# Shaping a nanobody against a bacterial DUF952 protein

The target is a bacterial DUF952 domain-containing protein.

Target sequence: MLIFKIFLPDQWKVFTKDGRTRGAPVDISDGYIHFSKASQLMETMSKHFSDYEDLVLAACKTEKFSTDLKWEPSRRGQDFPHLYRELLIADIEWHTNIKKKNGHYSLPEGINEII

Starting nanobody, numbered sequentially along the chain: AVQLQASGGGFVQPGGSLRLSCAASGFDVRFGAMGWFRQAPGKEREFVSAIVWFSGSTYYADSVKGRFTISRDNSKNTVYLQMNSLRAEDTATYYCARIRGISEDAARDLANANVWGQGTQVTVSS

Backbone model:
């Protein structure tokens, strides 16, 4: 199963340089890295990332995280995947740039075949 | 074992054609992109073409657009590069790679190629 982390471009750059990250400031403050499943991505982008023009979407396999991944309730009582360790560049299955067009983000075409 | 097996290189005259193949084994090809990079003697390795497996989206270096076509065969886990109208400047060792980046900018970045084939030589000469 794939889960997703949204990065700001500068955060992605630092992550690729360091090879690891404790996440965004909110992740560090909360003590775990916030991920989303595919069905949660569009709302997460619109609610928390609407002020940005460019994002990086990174996909990870849940199998890589084993017991460090926990599914915990958050918005509207839905379970969200939370990672209780550093994220490593080797954990990334694939990533893509996402640009806002006409005030909206869209996911890569055909992504539903692999999510 | 994770492997990329490239083949199809050779000698060809200018204006000729070659078809490269890259067979993947030991990993799930659906996740990410696969593509071709090339390295001429004395030059840095450069992006040639990539295909995103799940969507079929293709990307090309400007120097090969209209002459090269990348494609995939899902049943064989194999990527092909059809190279037409070959020129002397296409002479290089061609490497296939598994690429983590699936957007055009990310797929072009050499740092996102995380599995490499052994390379196959293409020589374009009179």

Every structure and effect described here comes from computational prediction, and none is confirmed by experiment.

## CDR3 and the neighbouring loops

Q: What does I102H, in the binder's CDR3, do?

A: The modelled interface deteriorates sharply. I102 rests on target W94, T96 and P108 and shares a backbone hydrogen bond with H95, whereas the mutant cannot be placed reliably. Histidine may be too polar, or the wrong shape, for this patch.

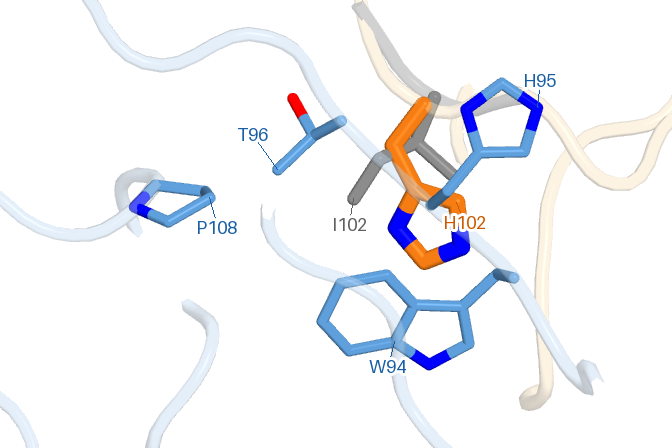
I102H overlaid on the earlier pose near target W94, T96 and P108, with the old side chain gray, the new one orange and target residues blue. Here and below, any dashes link polar atoms that lie close in one sampled model; the text follows the consensus of the predictions, so the two can differ.

Q: How does G32I+F54H, in CDR1 and CDR2, fare?

A: It is strongly disfavored by the calculation. Binder G32 only grazes target W94, but F54 covers the nonpolar G110, I111 and I114. No dependable pose remains, and either added bulk or added polarity could be responsible.

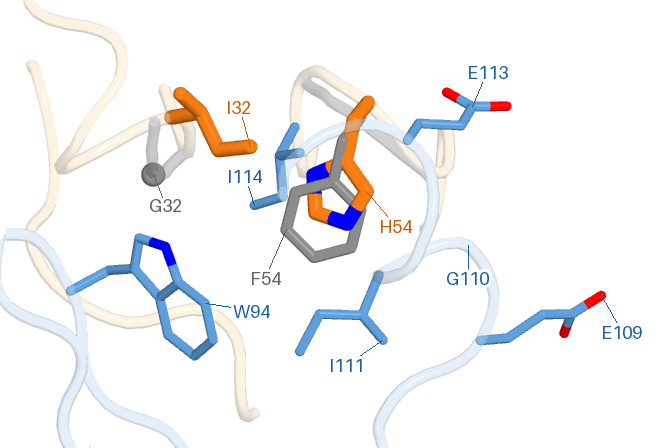
G32I+F54H overlaid on the earlier pose, near target W94, I111 and I114.

Q: What about a positive charge in CDR3, I102K?

A: It brings a large predicted loss, with no trustworthy pose. Burying a charge where isoleucine meets target W94 and P108 is probably costly.

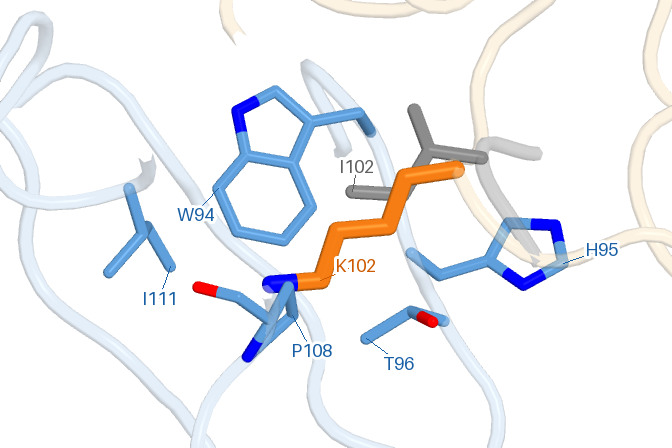
I102K overlaid on the earlier pose, near target W94, T96 and P108.

Q: And an aromatic ring, I102F?

A: This mutant is also predicted to bind far worse, and its placement is uncertain. Phenylalanine is hydrophobic, so the failure of all three replacements suggests that size and shape matter beside target W94.

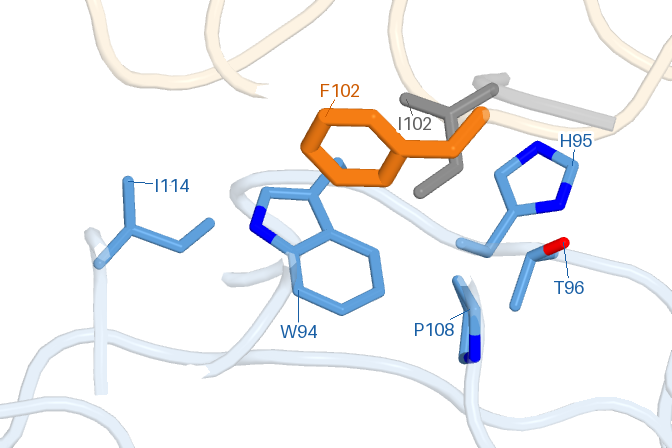
I102F overlaid on the earlier pose, near target W94, T96 and P108.

Q: What follows from F54R in CDR2?

A: It is predicted to impair binding severely, and no convincing complex emerges. A flexible, charged arginine likely substitutes poorly for a ring lying against target I111 and I114.

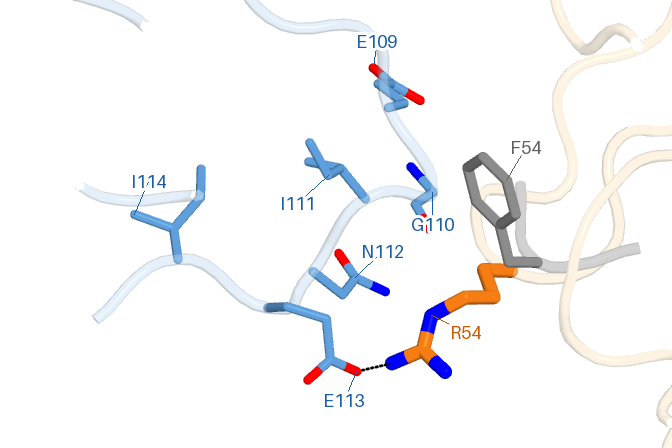
F54R with target G110, I111 and I114.

Q: How does G32R+R98S, in CDR1 and CDR3, compare?

A: The predicted loss is large, and the pose is unreliable. Serine cannot keep binder R98's salt bridge to target E93, while the new arginine may crowd target W94. The two effects cannot be separated.

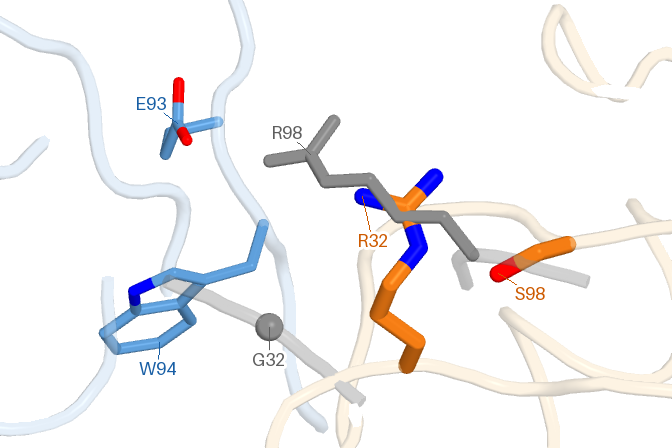
G32R+R98S with target E93 and W94.

Q: What does a negative charge in CDR3, S103D, do?

A: The modelled interface improves greatly, and this mutant replaces the start as the running best. Like serine, aspartate lies against target T96 and N97 and hydrogen-bonds to the N97 backbone, though the bond to that side chain is absent in this model.

Binder R98 gains a hydrogen bond to the target's E93 backbone, and binder R100 trades its bond to target I89 for packing against I92 and H95. The benefit may come from better seating of the whole loop.

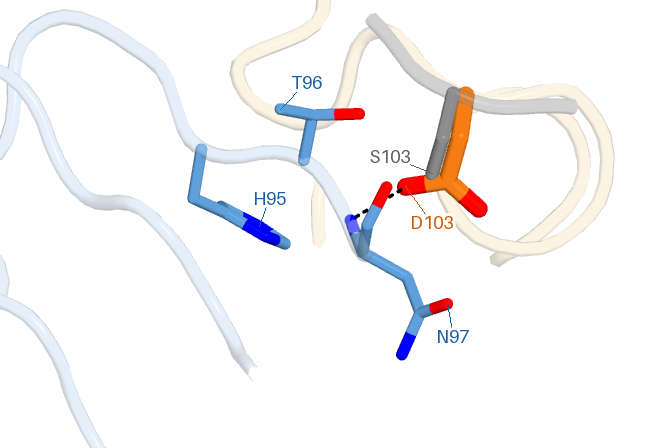
S103D with target H95, T96 and N97.

## CDR2 and positions around it

Q: With D103 carried forward, what does G32Y+F54M do?

A: The calculation strongly disfavors it and yields no reliable pose. In the running best, binder F54 reaches target W94 and P108 as well as G110, I111 and I114. Methionine may cover that surface poorly, or tyrosine may not fit in glycine's place.

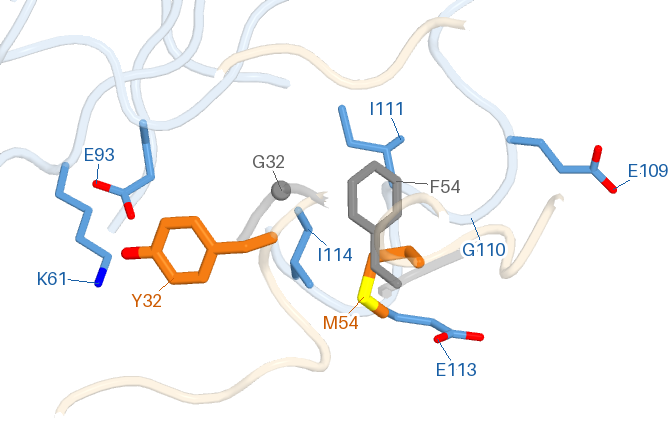
G32Y+F54M overlaid on the earlier pose, near target K61, E93, I111 and I114.

Q: What about F54Y+G101A, adding a hydroxyl in CDR2 and a methyl in CDR3?

A: The mutant is predicted to bind much worse. Of phenylalanine's target partners, tyrosine keeps only I114. Binder A101, like glycine, just brushes target H95, but its neighbour R100 loses its packing against target I92 and H95. Either addition could disturb a close fit.

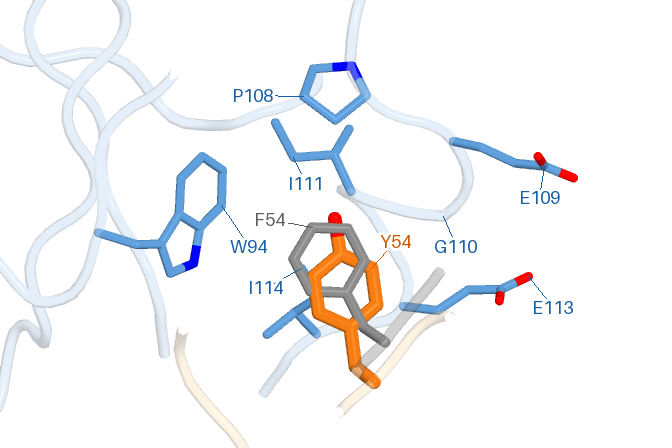
F54Y with target W94, P108, I111 and I114.

Q: How does A106S in CDR3 fare?

A: It gives a predicted gain and joins the running best. Alanine lightly touches target H95, and serine lightly touches both H95 and N97. A hydroxyl may suit these polar neighbours, but such faint contacts do not really explain the gain.

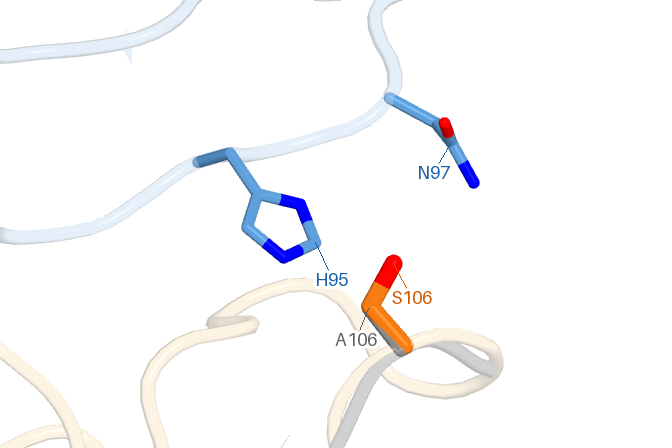
A106S with target H95 and N97.

Q: What happens with D28T+F54S, in CDR1 and CDR2?

A: The modelled interface deteriorates badly. Threonine loses a glancing contact with target K61, while serine gives up the ring's packing and merely skims target E109 and E113. Binder S106 and N112 settle against target H95, though N112 loses its hydrogen bond there. The missing ring is a plausible cause, but it is not isolated.

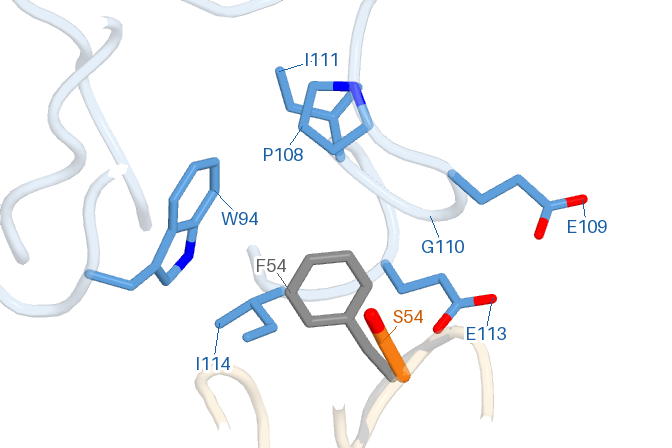
F54S with target W94, E109, E113 and I114.

## The CDR1 edge

Q: What does V29S+M34L, both in CDR1, do?

A: It is predicted to improve binding, and both changes enter the running best. Neither original residue touches the target consistently; afterwards, S29 grazes target I114 and L34 still makes no lasting contact.

Their neighbours shift more. Binder D28 forms a salt bridge with target K61, binder R30 meets target L2 and nears the like-charged K61, and binder F31 leaves target L2, K61 and I114. This suggests a rearranged loop, for which neither change can take sole credit.

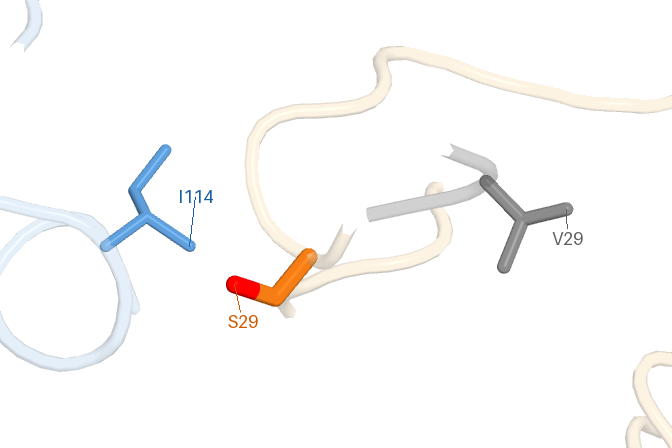
V29S near target I114, with the old binder overlaid on the new pose.

Q: What does D28T do alone on this background?

A: The mutant is predicted to bind worse. Neutral threonine loses the salt bridge to target K61, and binder R30 also parts from that lysine. The charge pair probably helps hold CDR1 in place.

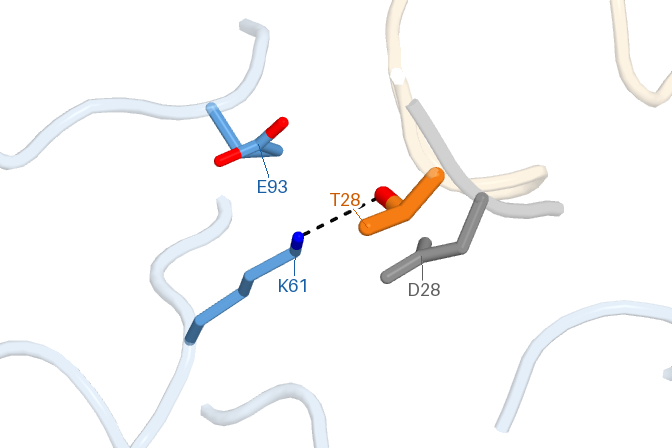
D28T with target K61 and E93.

Q: And F31Q, further along CDR1?

A: It brings a large predicted loss. F31 now only brushes target E93 and W94, whereas glutamine lies against K61 and hydrogen-bonds to W94. However, binder R30 loses its contact with target K61 and its salt bridge to E63. A residue's new contacts may be outweighed by what its neighbour loses.

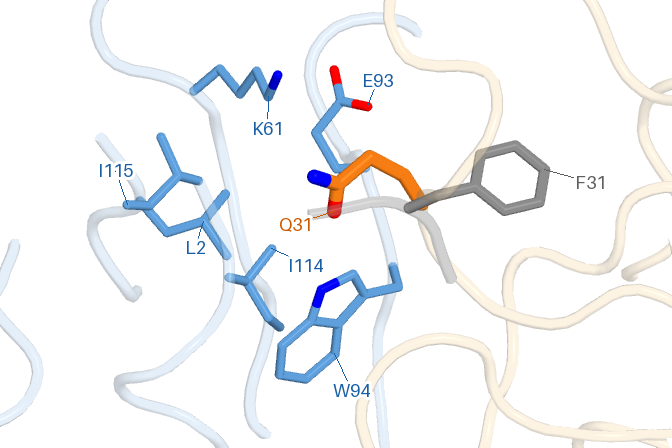
F31Q with target K61, E93 and W94.

Q: How does R30S+S57R, in CDR1 and CDR2, compare?

A: Predicted binding is about the same, so the running best stands. S30 keeps the contact with target L2 and the backbone hydrogen bond to W94, exchanging K61 and E63 for I114. Binder R57 turns a faint contact with target E109 into a salt bridge, without net benefit.

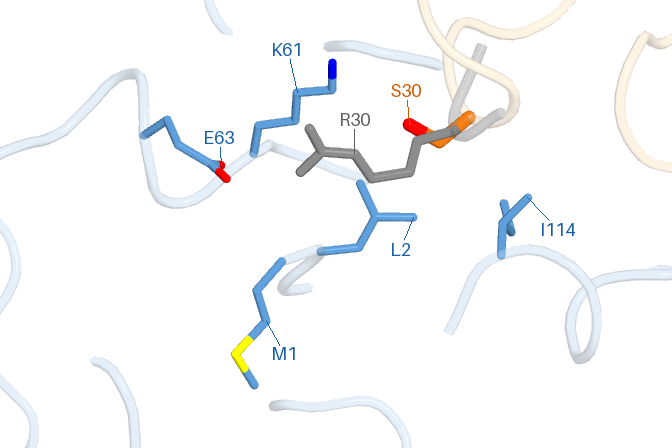
R30S, from R30S+S57R, with target L2, K61, E63 and I114.

Q: What does R30S do by itself?

A: The calculation is again indifferent, and the change is not kept. Losing the salt bridge to target E63 may be offset by packing against I114 and relief from repulsion by K61. Comparing the two mutants suggests that S57R adds little.

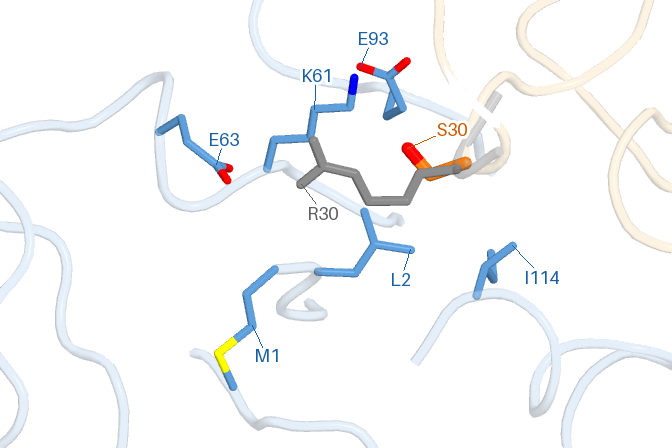
R30S alone, with target L2, K61, E63 and I114.

## CDR3 along the target strand

Q: What does D103T do?

A: It is predicted to impair binding severely. In the running best, D103 lies against target T96 and N97 and hydrogen-bonds to both the backbone and side chain of N97. Threonine holds no stable contact and the binder shifts, losing its D28 salt bridge and R100's packing against target I89 and H95. Position 103 thus appears to help set the whole pose.

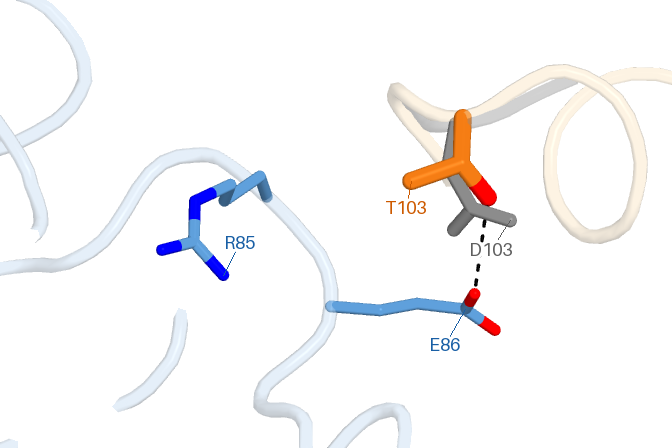
D103T with target R85 and E86, the old binder overlaid on the new pose.

## The whole interface

The best design overall is V29S+M34L+S103D+A106S. It has a confidently modelled interface and is predicted to bind far better than the start.

Its sequence: AVQLQASGGGFVQPGGSLRLSCAASGFDSRFGALGWFRQAPGKEREFVSAIVWFSGSTYYADSVKGRFTISRDNSKNTVYLQMNSLRAEDTATYYCARIRGIDEDSARDLANANVWGQGTQVTVSS

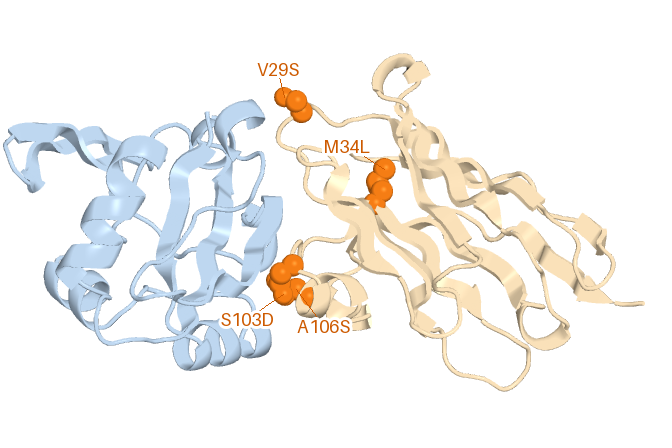
The final complex, with the target pale blue, the binder pale orange and side chains that differ from the start as orange spheres.

The predictions favor a CDR3 that runs along the target's E93–N97 strand. Binder R98 pairs with target E93, the backbones of binder R100 and I102 bond to target H95, and binder N112 adds another hydrogen bond there. Among the side chains tried, position 102 does best with branched, aliphatic isoleucine, 103 with aspartate and 106 with serine.

In CDR2, the calculation favors phenylalanine at 54, against target W94, G110, I111 and I114. In CDR1, it favors aspartate at 28 opposite target K61, the S29 and L34 pair, and keeping F31, while position 30 accepts arginine or serine.

The predictions argue against charged or aromatic residues at binder position 102, arginine at 54, glutamine at 31 and threonine at 28 or 103. Other replacements of F54, removal of R98 and enlargement of G32 or G101 also look risky, although they appear only in paired changes.